# Mutating an antibody Fv against a cyclase/dehydrase

The target is a cyclase/dehydrase from Ectothiorhodospiraceae: MPSISRSELVPYTAVEIYDLVNDVARYPEFIPWCKECEILETSEDTTRARMTFAKGGMEKSFVTANRHQRGKMIDIRLVEGPFQRLEGYWRFRDLGESASKVTLDMEFEFSNRIVAYAFGKVFTQVANTLVDSFARRAREVYGERDVL

The starting Fv, numbered sequentially along each chain: VH: QVQLTESGPGLVAPSQSLSITCTVSGFSLTDYAVHWVRQPPGKGLEWLVVIGYFDGTRYNSALKSRLSISKDNSKSQVFLKMNSLQTDDTAMYYCARASPMDYWGQGTTLTVSS VL: DIELTQSPATLSVTPGDSVSLSCRASQSIGNKLHWYQQKSHESPRLLIKYASMSLSGIPSRFSGSGSGTDFTLSINSVETEDFGMYFCQQDFGTTLTFGGGTKLEIK

The two are predicted to dock like this:
């Protein structure tokens, strides 16, 4: 069962990175192969969204229900899609006044071998690069910053 | 050094389709998203669509059924298509680099008239 | 869609005056508001991003403030090249929207 555990120290606050990660409607701008994202429902602490990934002739969509606390965490759960299961957990922790540690833990299992063949490489590659994608996005949005 | 240049047909009849091209230089379409924005004569600005550097898109919800966007990274070109044109689609059409829109093209005028 | 209301519609000033332009959002948008200048027959020019972040190449007399629903663009000591239209734009909703604009003109 594929799992991902990534963390990175970034010269941005926990709230700054959280705000990028939680803004799922913008993902098509910078997340590899993310064709579309549709917000289905949202509240102060929950977001339900459909994401569509496409590469070559492959196109797959799934729906997640996220629970989130600003500047602290995002809990990702599958509602529907080509997975037997999908669970994710973002954690954001300030390190002083101008830096933070960003952690993503994710576990997933595709619904069958055909889906794993058609979609598995694309999804796994995106998942492995998510932290780097947000670090790059932070530089675009907030500007370059010194690590110290 | 960063430049964006729009080119299009100028005049189109109602019910037909618009096709306009944004040609960019001084940056790569694999590094920046590009927006389309229009401005009717003497009026304000209306955002149309964005295409990301991995070809993801986000459309103005009111216009989504009539718009499509694509690009060719090797030619440094972004293509906007709009169907079912009406006279109130008459406007200056701009492309602009994200995020946010820090460089704009000069615009290309579209007139929709019978 | 999120509506942005700019006021006043027109500001008539003498060069050297300091002015404030208002933009109000129909819902809270955090700091996701940007300011643009547009002179006659020109493309828009980004002045301020994320409510208050300065940009290289923009004169320091331009500054932005505010968060949530109420935002202000300030111009300290207006110069003759500053006359034109000013637009705010939100980047919070699914559809990006612009305000109706404020015209800054010579008195």
């Amino acid at each position: 069962m594929p799992s991902i555990s990534r963390s990175e120290l970034v010269p941005y606050t926990a709230v700054e990175i959280y705000d990028l990660v939680n803004d799922v409607a913008r993902y098509p701008e910078f997340i590899p192969w993310c064709k579309e994202c549709e917000i289905l429902e949202t509240s102060e602490d929950t977001t339900r969204a459909r994401m569509t990934f496409a590469k070559g002739g492959m196109e797959k969509s799934f729906v997640t229900a996220n629970r989130h606390q600003r500047g602290k965490m995002i809990d990702i759960r599958l509602v529907e899609g080509p997975f037997q299961r999908l669970e994710g957990y973002w954690r954001f922790r300030d390190l002083g006044e101008s830096a933070s540690k960003v952690t993503l833990d994710m576990e997933f299992e595709f619904s069958n071998r055909i889906v794993a063949y058609a979609f598995g490489k694309v999804f796994t590659q995106v998942a492995n690069t998510l932290v780097d994608s947000f670090a790059r996005r932070a530089r675009e949005v907030y500007g370059e910053r010194d690590v110290l | 050094q960063v430049q964006l240049t729009e080119s299009g047909p100028g005049l189109v009849a109602p019910s037909q389709s618009l096709s306009i091209t944004c040609t960019v230089s001084g940056f790569s379409l694999t590094d920046y998203a590009v927006h389309w924005v229009r401005q009717p004569p003497g009026k304000g600005l209306e955002w149309l669509v964005v295409i990301g550097y991995f070809d993801g898109t986000r459309y103005n919800s009111a216009l989504k059924s009539r718009l499509s966007i694509s690009k060719d990274n090797s030619k440094s070109q972004v293509f906007l298509k709009m169907n079912s044109l009406q006279t109130d689609d008459t406007a200056m059409y701009y492309c602009a680099r994200a995020s946010p829109m820090d460089y704009w093209g000069q615009g290309t005028t579209l007139t929709v008239s019978s | 869609d999120i509506e942005l209301t700019q006021s006043p519609a027109t500001l008539s000033v003498t060069p050297g005056d300091s002015v404030s332009l208002s933009c109000r959002a129909s819902q809270s948008i955090g700091n996701k508001l940007h300011w643009y200048q547009q002179k006659s027959h020109e493309s828009p020019r980004l002045l301020i991003k994320y409510a208050s972040m300065s940009l290289s190449g923009i004169p320091s007399r331009f500054s932005g403030s505010g968060s949530g629903t109420d935002f202000t663009l300030s111009i300290n000591s207006v110069e003759t090249e500053d006359f034109g239209m000013y637009f705010c734009q939100q980047d919070f909703g699914t559809t990006l929207t612009f305000g109706g604009g404020t015209k800054l003109e010579i008195k």

Every structure and outcome here comes from computation, and none from experiment.

## VH G52N and VL T94Q

VH Gly52 grazes target Pro28 and Glu29, and VL Thr94 grazes target Arg26. Is there room for an amide side chain at each position?

Prediction: The pair is computed to be strongly unfavorable, and the starting design remains the template. No reliable pose emerges. Crowding is plausible, but either mutation could be responsible.

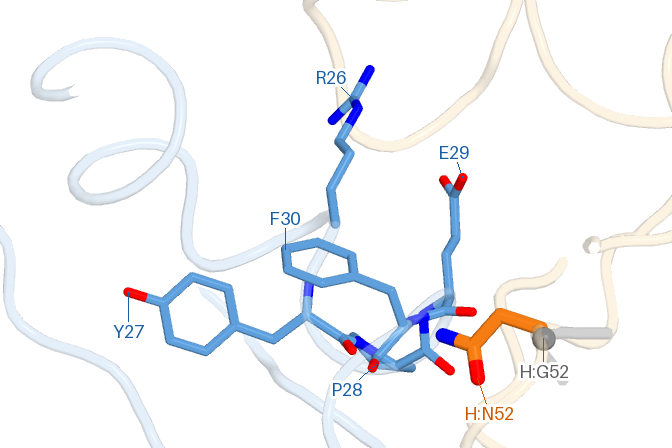
VH G52N laid onto the template's pose near target Pro28 and Glu29, with the old side chain gray, the new one orange and target residues blue. The close-ups each come from a single predicted structure, whose polar contacts are dashed; the text follows the consensus of the predictions, so the two can differ.

## VH G56E

VH Gly56 lightly touches target Pro28, Cys34 and Lys35. What does a glutamate do beside that lysine?

Prediction: It is computed to be strongly unfavorable and is dropped. The complex cannot be modelled with confidence, so no contacts explain the result.

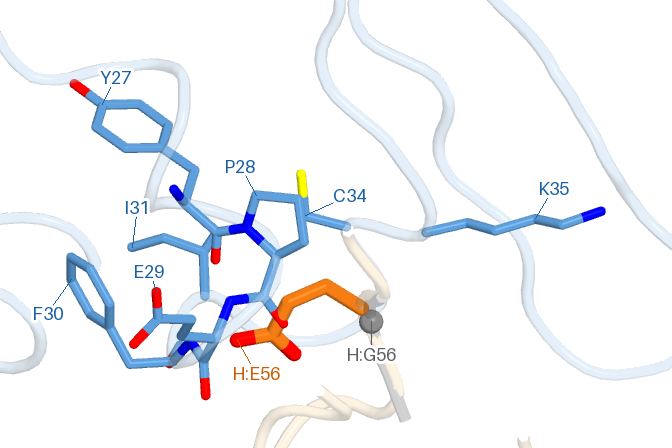
VH G56E laid onto the template's pose near target Pro28, Cys34 and Lys35.

## VH F54G and VL T94K

VH Phe54 rests against target Phe30 and Pro32, while VL Thr94 skims target Arg26. What follows from removing the ring and adding a lysine?

Prediction: This variant is computed to be strongly unfavorable, leaving the template unchanged. Its pose is uncertain. Lost nonpolar packing and repulsion from target Arg26 are both possible causes.

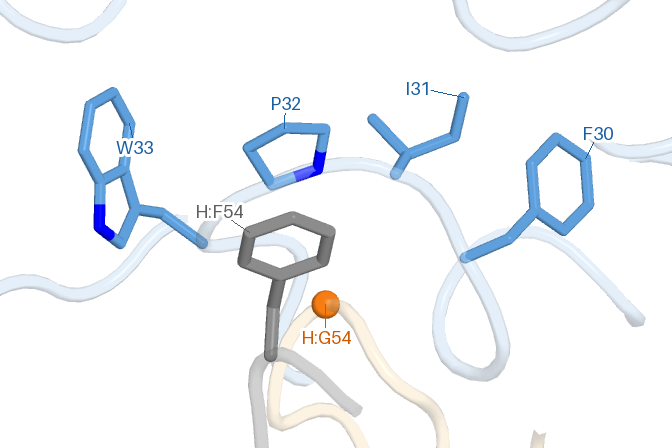
VH F54G beside target Phe30 and Pro32.

## VH Y53F and VL L96F

VH Tyr53 lies against target Phe30, hydrogen-bonds to target Glu140 and pairs its backbone with that of target Glu29. VL Leu96 just reaches target Arg26. How does phenylalanine fare at both positions?

Prediction: The template stays, as the combination is computed to be strongly unfavorable. Without a dependable pose, the missing hydroxyl cannot be weighed against the added bulk in VL.

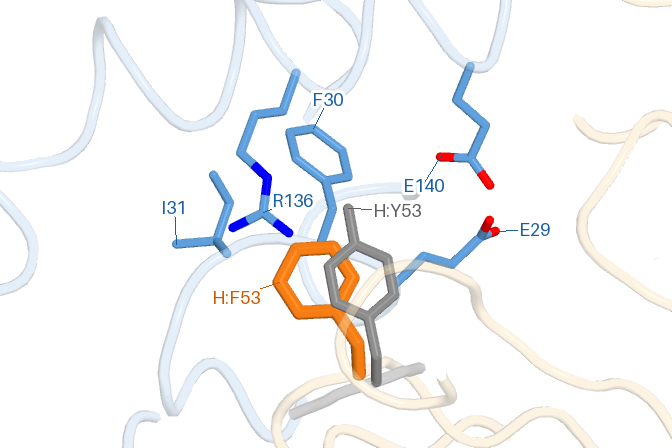
VH Y53F beside target Glu29, Phe30 and Glu140.

## VH Y53D and VL G93I

VH Tyr53 contacts target Glu29, Phe30 and Glu140, and the backbone of VL Gly93 hydrogen-bonds to target Arg26. Do aspartate and isoleucine suit these sites?

Prediction: Computed to be strongly unfavorable, both are discarded. No clear pose forms. The aspartate may repel the target's glutamates, or the isoleucine may distort its loop.

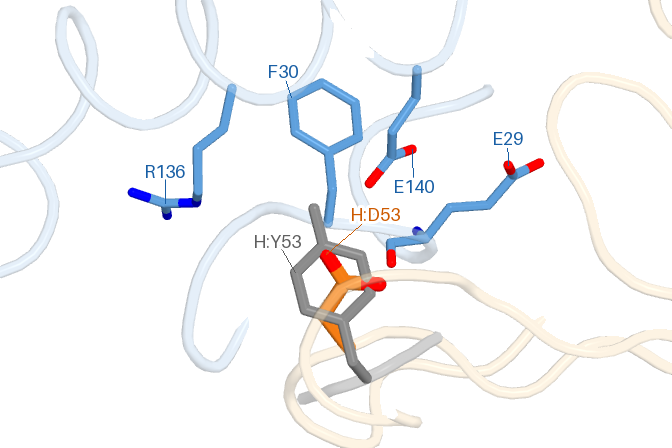
VH Y53D near target Glu29, Phe30 and Glu140.

## VH F54Y and VL G93Y

VH Phe54 covers target Phe30 and Pro32, while VL Gly93 holds target Arg26 through its backbone. What if both become tyrosine?

Prediction: The change is computed to be strongly unfavorable and is not kept. The pose is unresolved. Replacing glycine is the more drastic step, so it is the likelier cause.

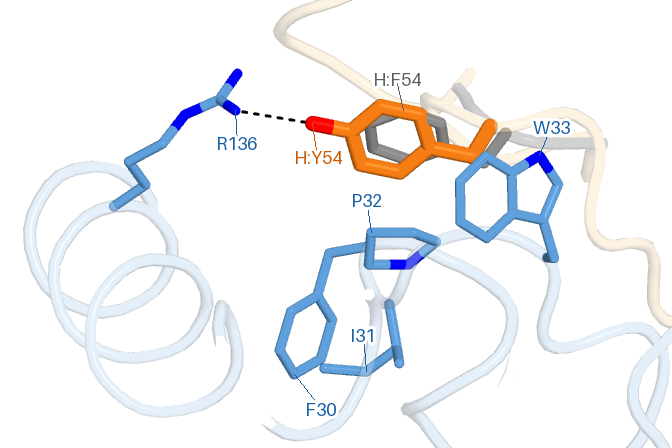
VH F54Y near target Phe30, Pro32 and Arg136.

## VH F54N

The ring of VH Phe54 meets target Phe30 and Pro32. Can asparagine take its place?

Prediction: Asparagine is computed to be strongly unfavorable, so phenylalanine stays. Although no trustworthy pose results, this single mutation suggests that the nonpolar patch needs more cover than a small, polar side chain provides.

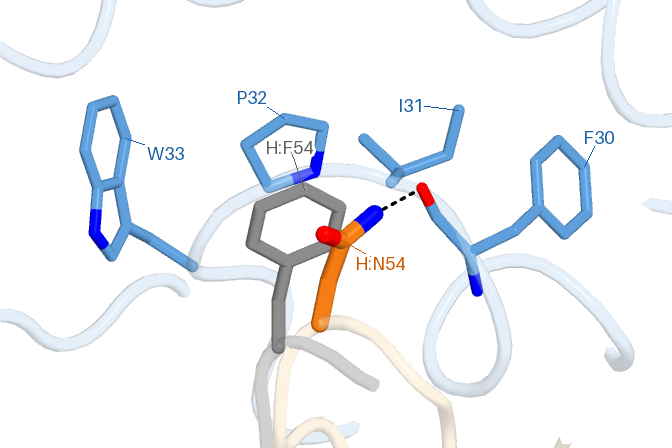
VH F54N beside target Phe30 and Pro32.

## VH D31G and VH F54V

VH Asp31 forms a salt bridge with target Arg136, and VH Phe54 leans on target Phe30 and Pro32. What comes of shrinking both?

Prediction: The result is computed to be strongly unfavorable, and the template stands. The Fv has no settled placement. Valine may be too short for the patch, and glycine cannot form the salt bridge.

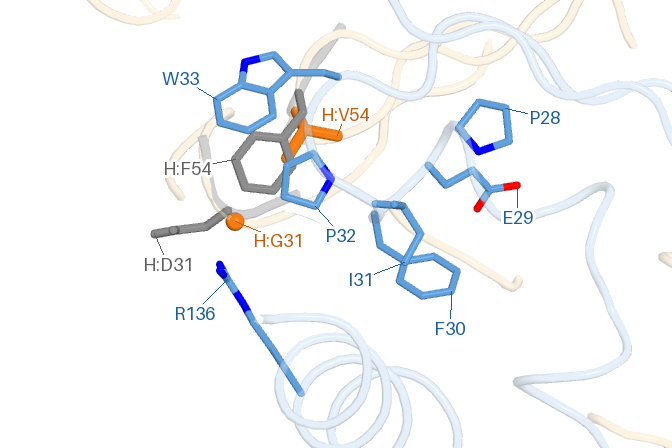
VH F54V and VH D31G with target Phe30, Pro32 and Arg136.

## VH Y53L and VL M53I

VH Tyr53 engages target Glu29, Phe30 and Glu140, while VL Met53 sits against target Tyr142. How do two branched aliphatic residues compare?

Prediction: The exchange is computed to be about neutral, and the template is retained. VH Leu53 keeps only the backbone bond to target Glu29, and VL Ile53 makes no lasting contact. The lost side-chain contacts therefore seem dispensable in this setting.

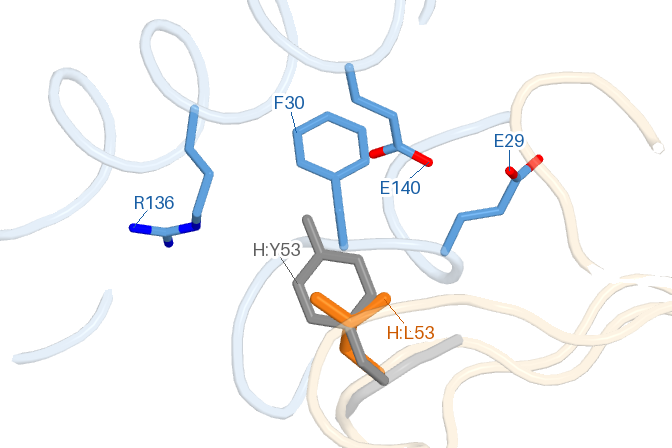
VH Y53L near target Glu29, Phe30 and Glu140.

## VH A98G

VH Ala98, in CDR-H3, has no consistent contact with the target. Does removing its methyl group matter?

Prediction: The mutation is computed to be favorable and enters the template. VH Gly98 only brushes target Glu140, but that glutamate gains packing from VH Tyr32 and a backbone hydrogen bond from VH Ser99. VH Thr57 loses its backbone bond to target Lys35. Glycine may let neighboring residues settle around target Glu140.

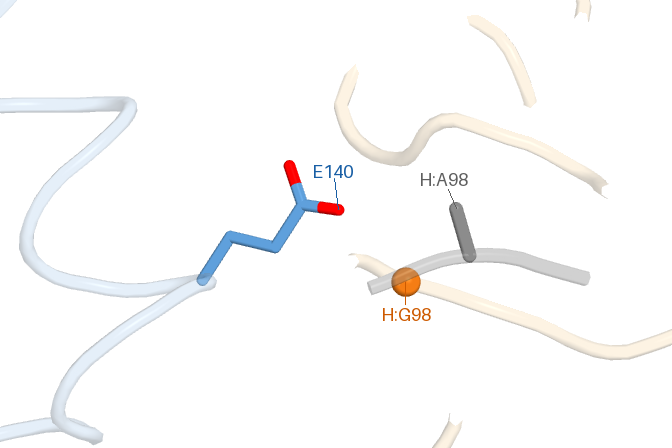
VH A98G beside target Glu140.

## VH G56E on the Gly98 template

VH Gly56 still skims target Pro28, Cys34 and Lys35. How does glutamate fare in this background?

Prediction: Here it is computed to be unfavorable and is left out. VH Glu56 lies against target Pro28, and VH Thr30 and Asp31 gain bonds to target Arg136. However, VH Val50 loses contact with target Glu29, and VL Phe92 loses its backbone bond to target Arg26. These losses may outweigh the gains.

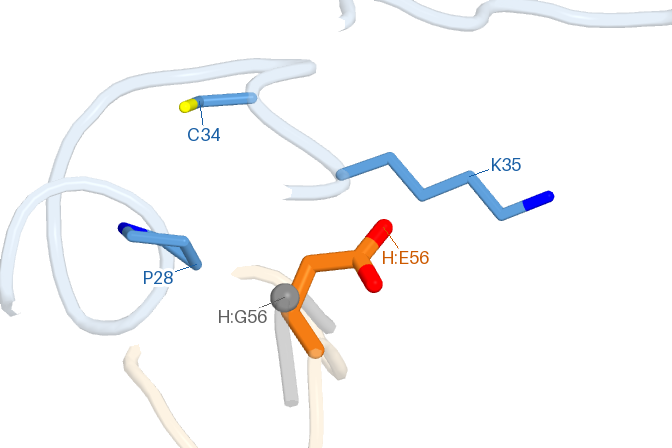
VH G56E near target Pro28, Cys34 and Lys35.

## VH A33T and VH F54Y

VH Ala33 scarcely reaches target Glu29 and Glu140, while VH Phe54 rests on target Phe30 and Pro32. What does a hydroxyl at each site bring?

Prediction: Together they are computed to be strongly favorable, and both join the template. VH Thr33 presses against both glutamates and hydrogen-bonds to target Glu140 through backbone and side chain. VH Tyr54 keeps the ring's packing and hydrogen-bonds to target Arg136, which also gains bonds from VH Thr30 and Asp31. Both mutations appear to supply partners for charged groups, though their contributions cannot be separated.

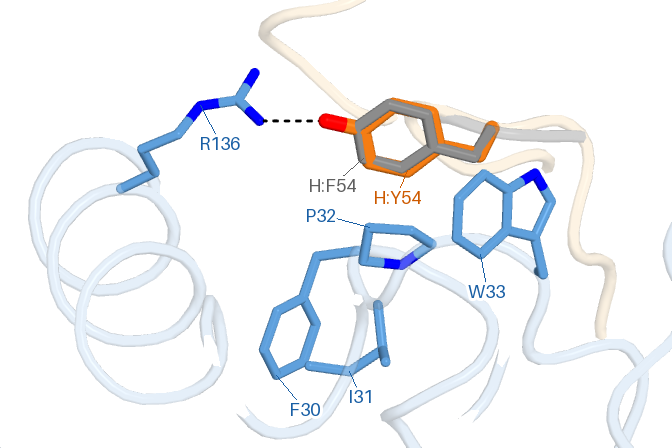
VH F54Y with target Phe30, Pro32 and Arg136.

## VH Y53F and VH R58K

VH Tyr53 now contacts target Glu29, Phe30, Arg136 and Glu140. VH Arg58 forms a salt bridge with target Glu29 and lies against target Arg26 despite their like charges. What do two conservative mutations do?

Prediction: They are computed to be unfavorable, and neither is kept. VH Phe53 retains its packing and backbone bond but loses the hydrogen bond to target Glu140. VH Lys58 merely grazes target Ala25 and Glu29, and the salt bridge from VL Asp91 to target Arg26 disappears. Disruption of this charged network is a likely cost.

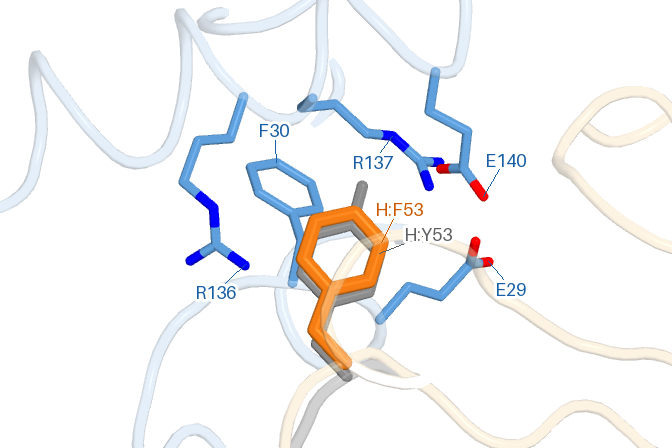
VH Y53F among target Glu29, Phe30, Arg136 and Glu140.

## VH G56E and VL Y50F

VH Gly56 brushes target Pro28 and Cys34, and VL Tyr50 rests on target Val141 and Tyr142. What happens when one gains a carboxylate and the other loses a hydroxyl?

Prediction: This variant is computed to be favorable and becomes the template. VH Glu56 lies against target Pro28 and Lys35, VL Phe50 keeps both ring contacts, and VL Lys49 gains a hydrogen bond to the backbone of target Tyr142. Since VH G56E alone is unfavorable on earlier templates, the gain may reflect VL Y50F, the changed background or both.

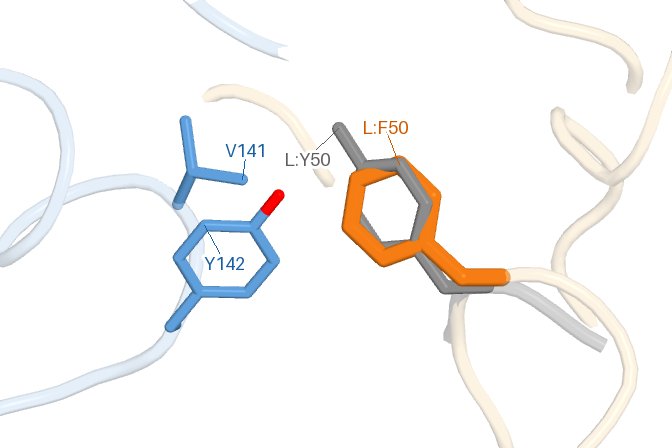
VL Y50F beside target Val141 and Tyr142.

## VH R58T and VL F50Y

VH Arg58 engages target Arg26 and Glu29, while VL Phe50 covers target Val141 and Tyr142. How do threonine and a restored tyrosine compare?

Prediction: The pair is computed to be unfavorable, so the template holds. VH Thr58 makes no stable contact, VL Tyr50 keeps only target Val141, and target Glu140 loses contacts from VH Thr33 and Ser99. New VL contacts with target Ile39 and Arg26 apparently do not compensate.

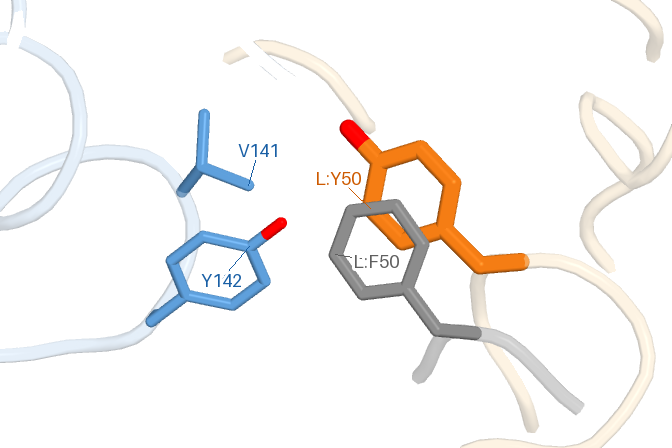
VL F50Y beside target Val141 and Tyr142.

## VH T33R and VH S99H

VH Thr33 and Ser99 both contact target Glu29 and Glu140. Do arginine and histidine suit these acidic neighbors?

Prediction: The mutations are computed to be strongly unfavorable and are set aside. No convincing pose remains, perhaps because the site is too tight for larger side chains.

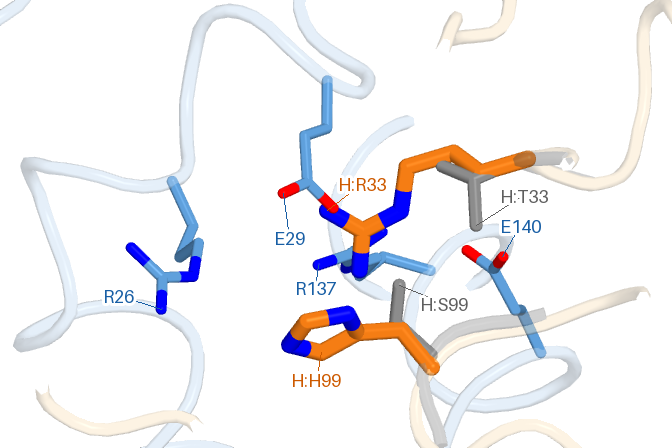
VH T33R and VH S99H laid onto the template's pose near target Glu29 and Glu140.

## What this target wants from a binder

The best design carries VH A33T, F54Y, G56E and A98G with VL Y50F, a set computed to be strongly favorable relative to the start: VH: QVQLTESGPGLVAPSQSLSITCTVSGFSLTDYTVHWVRQPPGKGLEWLVVIGYYDETRYNSALKSRLSISKDNSKSQVFLKMNSLQTDDTAMYYCARGSPMDYWGQGTTLTVSS VL: DIELTQSPATLSVTPGDSVSLSCRASQSIGNKLHWYQQKSHESPRLLIKFASMSLSGIPSRFSGSGSGTDFTLSINSVETEDFGMYFCQQDFGTTLTFGGGTKLEIK

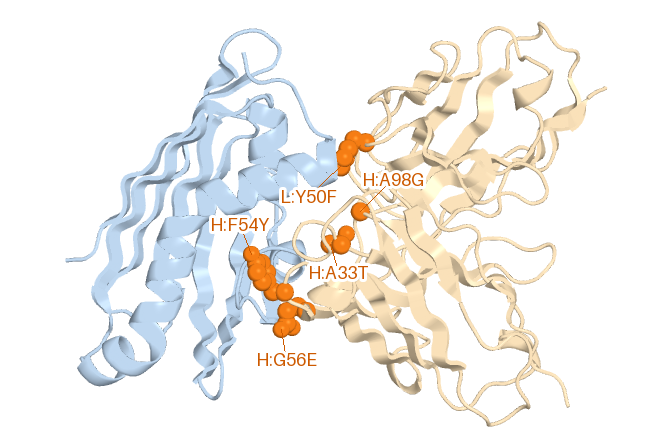
The final complex, with the target pale blue, the binder pale orange and side chains that differ from the start as orange spheres.

The predictions favor small residues around target Glu29 and Glu140: VH Thr33 and Ser99 for hydrogen bonds, with VH Gly98 alongside. They favor an aromatic ring at VH 54 over target Phe30 and Pro32, where tyrosine also joins VH Asp31 in holding target Arg136. VH 53 keeps tyrosine, although leucine appears tolerable in the starting background.

Around target Arg26 and Glu29, the modelled interface relies on VH Arg58, VL Asp91 and the backbone of VL Gly93. Target Val141 and Tyr142 take nonpolar cover from VL Phe50. VH Glu56 succeeds only in the later background with VL Y50F.

The predictions argue against a small polar residue at VH 54. Less certainly, because these mutations come in pairs, they discourage replacing VH Arg58, enlarging VH Gly52 or VL Gly93, and placing bulky side chains at VH 33 and 99.